Our target is L-aspartate dehydrogenase from Pseudomonadota.

Target sequence: MTRQGKPLVLERRAVGMGEIRVAIAGLGAIGLQVARRIDAGDIEKMVLTAVSARDQAKAQRAIASLRKPPKLLPLEQLAEEADVVVECVPAAHFLAAAEGPIRLGRIFMPLSVGALLNHMHLVDLARETGARIVVPSGAILGLDAVRAVAEGNVHSVRLITRKPPAGLAGAPLLVEKGISVEGLKEPLKVFSGTAREAAKGFPANLNVSVALSLAGIGPDRTDVEVWADPTVTHNTHTIIVRSDSSQLTMTIENIPSAENPRTGVITPLSVIAALRRLTSPLVVGT

Starting minibinder: SELSEEDEEEMEEAMEDYLDEYEDEFKEALGDEYSEEELREFYRYEYMVDVKGIRFSPKELREYTKKLRGYQKVFWERFPDNL

The two are predicted to dock like this:
């Protein structure tokens, strides 16, 4: 053991018995779906050991139906019972969810990655403690391809997000600027700027642009457009990359869930895929 | 109605889960302006728009957004997955 305090790294192999302990911060639609998949044994070598939720009575009812009910703990205590902490809380609680796992050298898997942009000191802390911040793809695609081209010379990265006009009604930037999406016959670009500027205009809402920025060339060099588009029925994201190695154009149309009409069905699936990757002997994609 | 009978059933089944998940956040944000009836109406709007892709006339959209402005504001400010 060194005097630099590396005993925590040496102790991580004692995740012993071949099992990885997963805690989930937040039992909304996404968190509960992930909890159920882990509890069902769908992810090899993973056990659900702890959860956190604001409404304790509701959480007790939700976990009572599980095969092996986890401990219900305060948010700040989850990392003491887990090797991986999945964050499914509102963005306002991101920092409180992240500090413990990162301080204790755990794997932190955030869904509110948009909030990470305002807390990049956590990346430095993770480097110091040996923690890993593993961002699932969420509602975006192609992050592996973007990471690959970013090892070379990249000329531009652009995210084009299209949403049905009614789905953008009430967005803060549109309200502030007096932009109406009523009666649109043609697509209307309601925002154009860098990912950093977009995060200010849509402060809680651009997880996909932040994920792309972090995988690619940063929030000051990632261009973002948001369109109110009467020709689409679902949220659609297109990534366009110009680079020396490849020219990429990648599009995803997200299918919503009835439980949360604005949440893509793929989002909880991306968390499951990210968790499965942690134990898989075969890993595909960079 | 704008929804099929099957879609109405899907919506009504999911509505209670939606309320269970989000009602407390809306209560906290809206205080005395909160109404369960209006949250149910907001969910119906969201389901029609985002799940079924139903298009409203300009008049309908203005009426919904005027009536439910506070609910839209809460959703955009406190819930990250709107884009």
């Amino acid at each position: 053991m060194t005097r630099q305090g590396k005993p925590l790294v040496l102790e991580r192999r004692a995740v012993g018995m071949g099992e990885i302990r997963v805690a989930i911060a937040g039992l909304g639609a996404i968190g509960l779906q992930v909890a159920r998949r882990i509890d069902a044994g769908d992810i090899e070598k993973m056990v659900l050991t702890a959860v956190s939720a604001r409404d304790q009575a509701k959480a007790q009812r939700a976990i009572a139906s599980l095969r092996k009910p986890p401990k219900l703990l305060p948010l700040e205590q989850l990392a003491e019972e887990a090797d991986v902490v999945v964050e499914c809380v509102p963005a306002a609680h991101f920092l409180a969810a992240a500090e413990g796992p990162i301080r204790l050298g755990r794997i932190f898997m955030p869904l509110s990655v948009g909030a990470l942009l305002n807390h990049m000191h956590l990346v430095d802390l993770a480097r110091e403690t040996g923690a890993r911040i593993v961002v699932p793809s969420g509602a975006i695609l192609g992050l592996d391809a973007v990471r690959a081209v970013a090892e070379g010379n990249v000329h531009s990265v652009r995210l084009i997000t299209r949403k049905p006009p009614a789905g953008l009604a009430g967005a803060p930037l549109l309200v502030e600027k007096g932009i109406s999406v009523e009666g649109l016959k043609e697509p209307l670009k309601v925002f154009s700027g860098t990912a950093r500027e977009a995060a200010k205009g849509f402060p809680a809402n651009l997880n996909v642009s932040v994920a792309l920025s972090l995988a690619g060339i940063g929030p000051d060099r990632t261009d973002v457009e948001v369109w109110a588009d009467p020709t689409v029925t679902h949220n659609t994201h297109t990534i366009i990359v110009r680079s020396d190695s490849s020219q990429l154009t990648m599009t995803i149309e997200n299918i919503p869930s009835a439980e949360n009409p604005r949440t893509g069905v793929i989002t909880p699936l991306s968390v499951i895929a990210a968790l499965r990757r942690l134990t898989s002997p075969l890993v595909v994609g960079t | 109605s704008e929804l099929s009978e099957e879609d109405e059933e899907e919506m009504e089944e999911a509505m209670e889960d939606y309320l269970d998940e989000y009602e407390d956040e809306f209560k906290e944000a809206l205080g005395d302006e909160y109404s369960e009836e209006e949250l149910r109406e907001f969910y119906r709007y969201e389901y029609m728009v985002d799940v079924k892709g139903i298009r409203f006339s300009p008049k309908e959209l203005r009426e919904y957004t005027k009536k439910l402005r506070g609910y839209q504001k809460v959703f955009w400010e406190r819930f990250p997955d709107n884009l």

Every structure and binding effect here was predicted by computer, and none was measured.

We began with Y18->K + W76->Q + R78->F in the binder. This variant's predicted affinity sank far below that of the parent sequence, meaning the best design so far. Y18 had rested on target P261, W76 had nestled against target L168, G170 to P172 and N205, and R78 had only grazed target P90. The variant could not be placed reliably. Losing two aromatic contacts was a plausible cause, though no mutation was isolated.

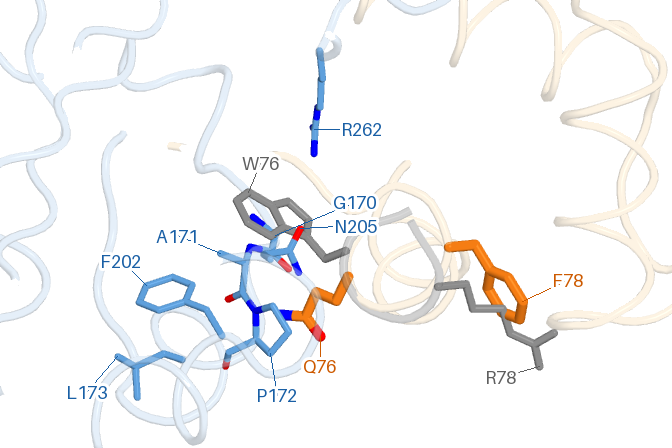
W76->Q + R78->F overlaid on the parent pose near target P172, N205 and R262, with old side chains gray, new ones orange and target residues blue. Throughout, dashed lines are the polar contacts of just the one model drawn; a bond that most other predictions lack is treated as absent in the text.

Next came D24->Y + E46->Y + Y47->Q. Honestly, this mutant looked like a big step backward in the prediction. It removed binder D24's like-charge encounter with target D55, but also E46's salt bridge to target R262 and Y47's ring against target A258. Those losses may have outweighed any relief, but there was no trustworthy complex to check.

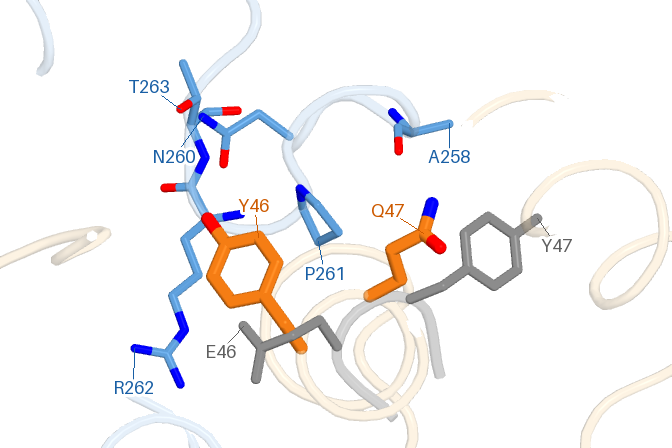
E46->Y + Y47->Q overlaid on the parent pose near target A258, P261 and R262.

Grafting D20->Q + W76->M + N82->E onto the parent sequence loosened its predicted grip. D20 had touched target K58, W76 had made its broad contact, and N82 had hydrogen-bonded to target N205 and R262. The new contacts were uncertain, though a flexible methionine would be expected to cover less surface than tryptophan.

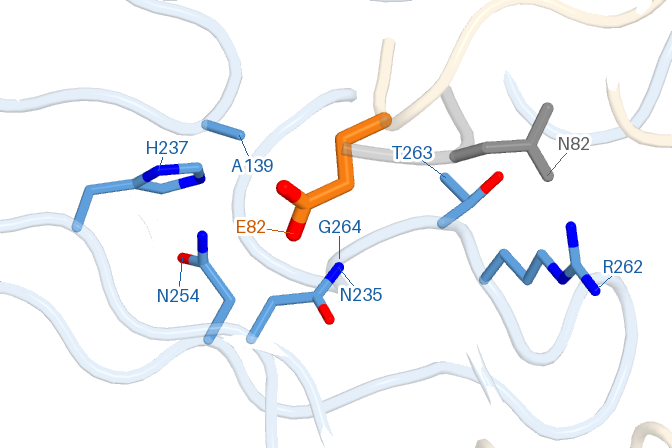
N82->E overlaid on the parent pose near target H237, N254 and R262.

According to the prediction, Y18->N alone made the binder far worse at holding the target. No dependable binding arrangement emerged. Aromatic rings stack well on proline, so the likely lesson was that a small polar amide could not replace tyrosine against target P261.

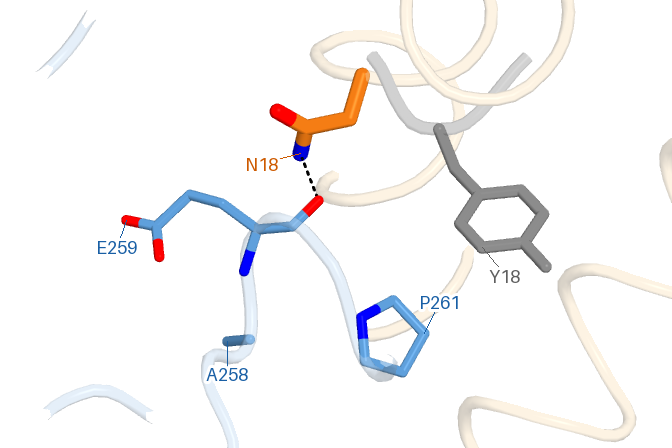
Y18->N beside target A258, E259 and P261.

The Y47->M + V49->F + V51->W variant's computed affinity fell far below that of the parent sequence. Y47 had lain against target A258, V49 against target A166, and V51 against target P256 and P261. Two large rings in place of valines may have crowded these surfaces, although the variant's position was too uncertain to tell.

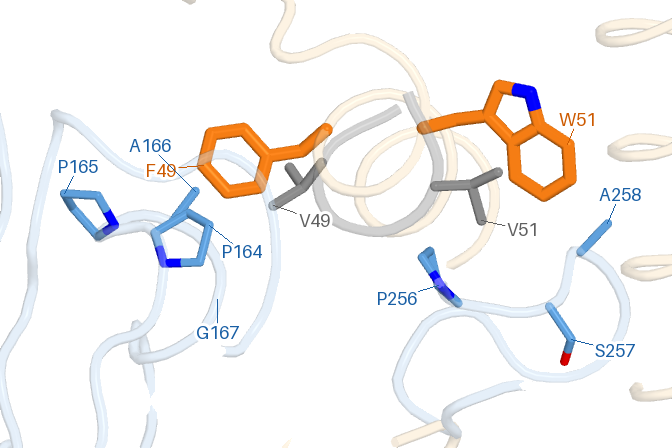
V49->F + V51->W overlaid on the parent pose near target A166, P256 and A258.

Then came R55->Q + N82->D. This mutant looked like a predicted improvement, and it became the parent sequence. Where R55 had only brushed target P230, Q55 hydrogen-bonded to its backbone. Binder residue 82 left target N205 and R262 to touch target A139 and hydrogen-bond with H237 and G264. Nearby, binder D81 gained a salt bridge to target K163, while binder P58 lost target G183. The tail seemed better seated, but either mutation could have supplied the gain.

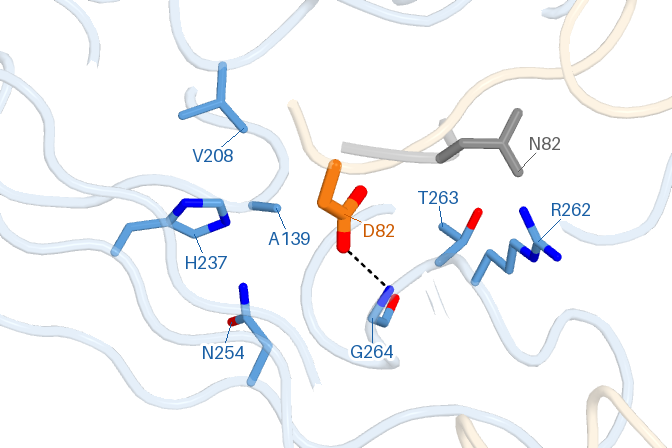
N82->D near target A139, H237 and G264, with the old binder overlaid on the new pose.

Adding T65->M + W76->V + D82->S to that parent sequence greatly weakened its modelled grip. T65 had scarcely reached target A169, but W76 had spread across the target's L168 to P172 stretch, F202, N205 and R262. Valine probably could not fill that space, and serine may have unsettled D82's new contacts. No reliable structure was available to confirm either idea.

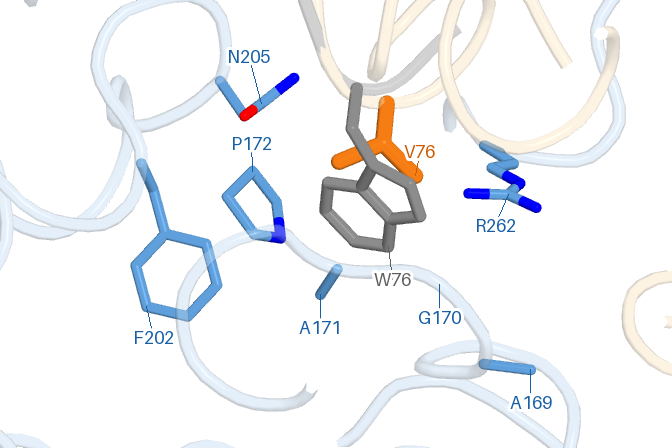
W76->V overlaid on the parent pose near target P172, F202 and N205.

By the prediction, Y43->W + F75->D left the binder much worse at holding on, with no clear placement. Y43 had hydrogen-bonded to the backbone of target A258 and touched P261, while F75 had leaned on target R262. Tryptophan lacks tyrosine's hydroxyl, and aspartate is costly to bury and poor in helices, so either could have hurt.

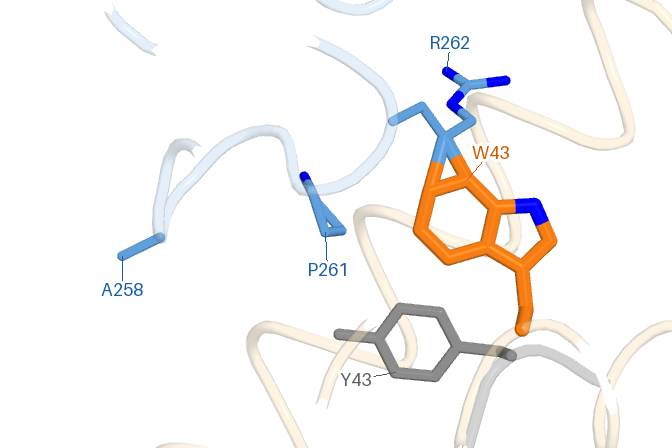
Y43->W beside target A258, P261 and R262.

The E46->K variant's predicted affinity dropped below that of the parent sequence. The glutamate, in the binder's second helix, had paired with target R262, whereas lysine only skimmed target A166, G167 and P261. Binder D50 also lost its salt bridge to that arginine. A positive charge apparently suited this spot poorly, despite new backbone hydrogen bonds from binder F79 and D81.

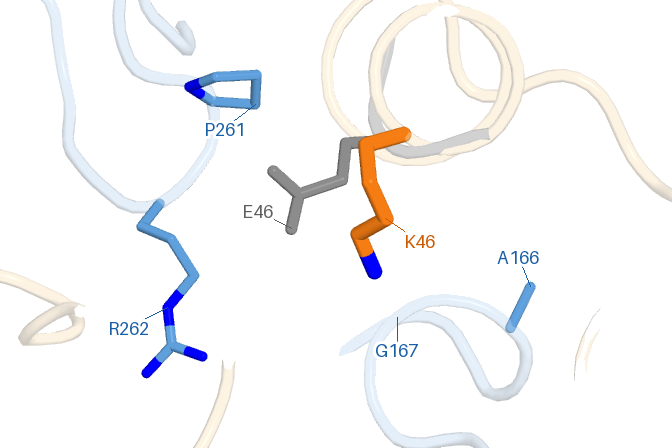
E46->K beside target A166, G167, P261 and R262.

What about F75->A, in the binder's third helix? Honestly, it looked like a step forward in the prediction, and it was carried into the parent sequence. Alanine still touched target R262, and binder D82 gained a backbone hydrogen bond to that residue and a contact with target T263. Removing the ring may have let the tail settle closer. The contacts did not fully explain the gain, since binder D50's salt bridge and Q55's hydrogen bond were lost.

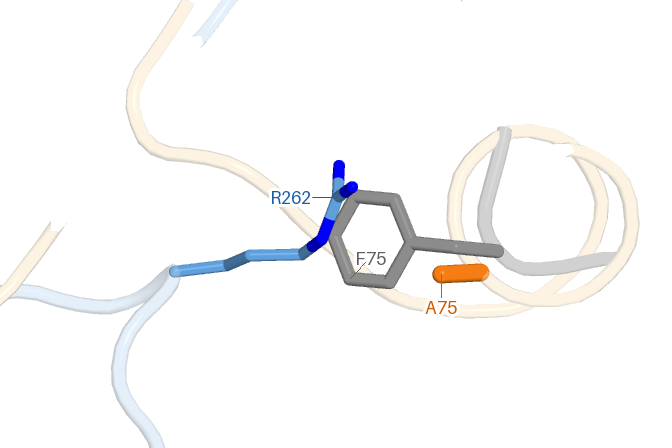
F75->A beside target R262.

Grafting E21->Y + E28->K + E46->Q onto the parent sequence left its predicted grip about the same, and these mutations were not kept. Y21 lay against target G28, A29 and E259 but lacked the glutamate's hydrogen bond to A29. K28 faced target R54 with a like charge where there had been a salt bridge. Q46 still touched target P261 but lost the ion pair with R262. Perhaps the tyrosine offset those losses, or perhaps those salt bridges contributed little.

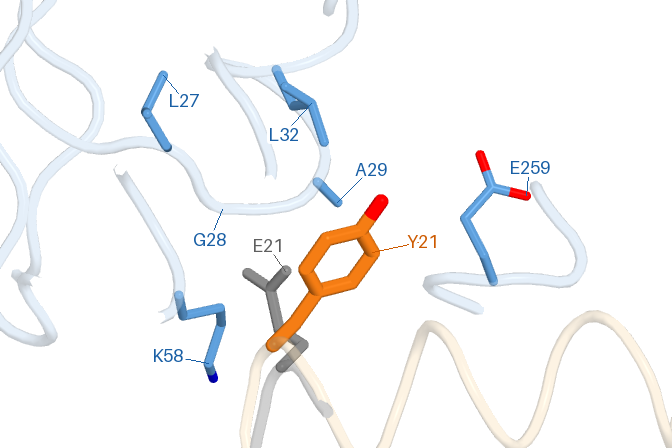
E21->Y beside target G28, A29, K58 and E259.

According to the prediction, A14->I + E28->A + Y43->V made the binder far worse at holding the target. I14 kept target A258 but lost E259, and neither A28 nor V43 made a lasting contact. That cost the salt bridge to target R54 and the tyrosine's hold on target A258 and P261. Since the previous variant had tolerated losing binder E28, positions 14 and 43 were the likelier culprits.

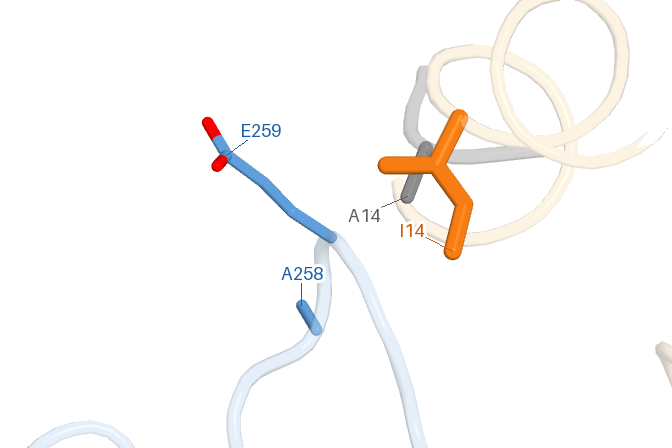
A14->I beside target A258 and E259.

The D24->Y + E28->Y + V51->W variant's expected affinity sank far below that of the parent sequence, and its placement was unresolved. The tyrosines replaced acids near target D55 and R54, and tryptophan replaced the valine against target P256 and P261. Both variants carrying V51->W had now fared badly, which suggested limited room there without proving it.

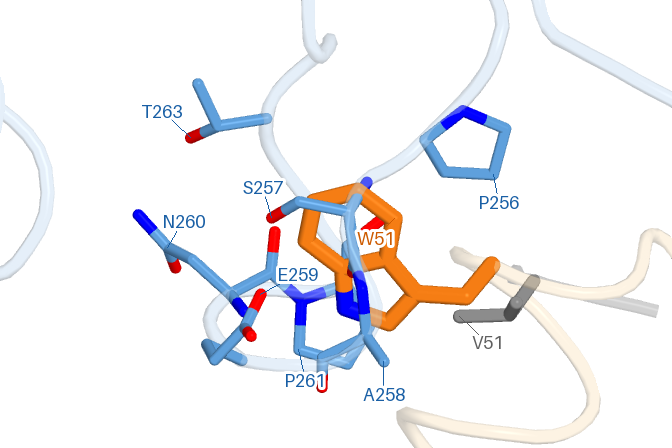
V51->W overlaid on the parent pose near target P256, S257 and P261.

Next was D17->E + V49->A + L83->F. In the prediction this mutant looked like a large improvement, and it became the parent sequence. E17 now touched target E259, despite their like charges, and A49 kept the contact with target A166. The biggest change came at the binder's C-terminus. L83 had rested on target F202, whereas F83 reached target T161, K163, L168, F202, L206 and V226, and its backbone hydrogen bond moved from target N207 to L206. Binder D82 also gained a hydrogen bond to target N254. Filling that largely hydrophobic pocket was the most plausible explanation, although the phenylalanine was never tested alone.

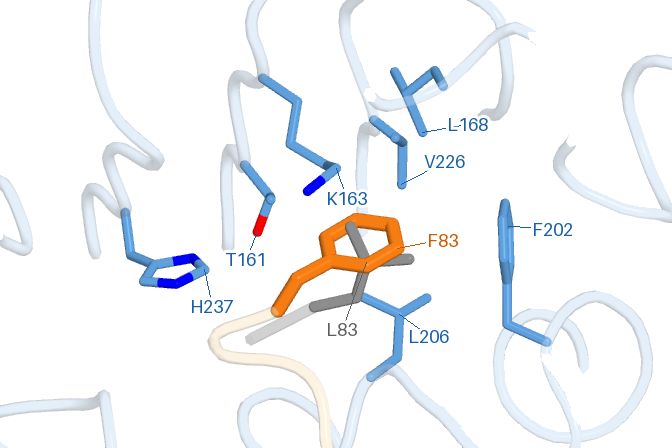
L83->F among target T161, K163, L168, F202, L206 and V226.

Putting R78->L + F83->I into the parent sequence sharply loosened its modelled grip, leaving no credible complex. Leucine removed a like charge near target R54, which might have been expected to help. Isoleucine, shorter and branched, probably filled the pocket less well than the flat ring, though a cost from R78->L could not be excluded.

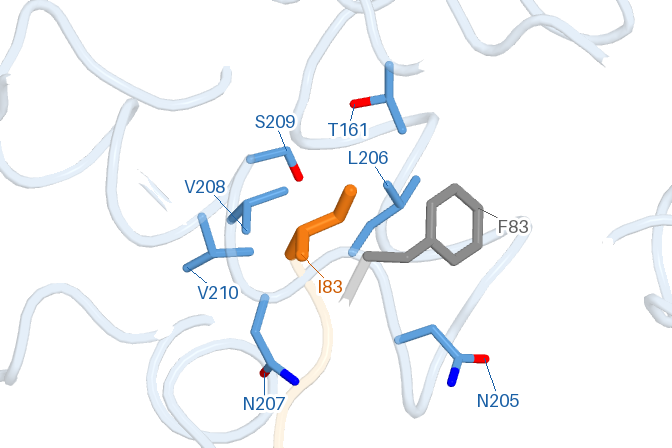
F83->I overlaid on the parent pose near target T161, L206 and N207.

So the best design carried D17->E + V49->A + R55->Q + F75->A + N82->D + L83->F. It was predicted to bind far better than the start, with a confidently modelled interface.

Final sequence: SELSEEDEEEMEEAMEEYLDEYEDEFKEALGDEYSEEELREFYRYEYMADVKGIQFSPKELREYTKKLRGYQKVAWERFPDDF

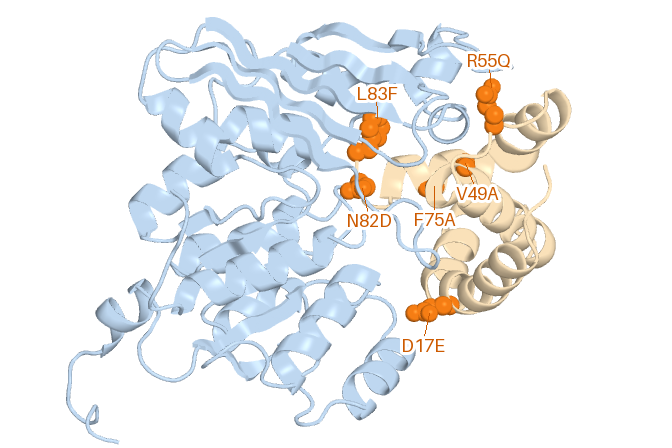
The final complex, with the target pale blue, the binder pale orange and the side chains that differ from the start as orange spheres.

What did this target want? The predictions favored aromatic side chains against the target's P256 to R262 loop. Binder Y18 had the clearest support, with less direct evidence for Y43 and Y47. They also favored binder W76 across the target's L168 to P172 stretch, and a tail with D82 near target H237 and N254 and F83 in the pocket by target F202 and L206.

Elsewhere on the binder, they preferred alanine over phenylalanine at position 75 and glutamate over lysine at 46, both facing target R262, although glutamine at 46 was tolerated in one combination. The best design also had small residues at 14, 49 and 51, and a hydrogen-bonding glutamine at 55. The predictions argued against shrinking the aromatics at 18, 76 or 83, adding bulk at those small positions, or putting a positive charge at 46. Only positions 18, 46 and 75 were tested alone, so the rest remains inference from combined mutations.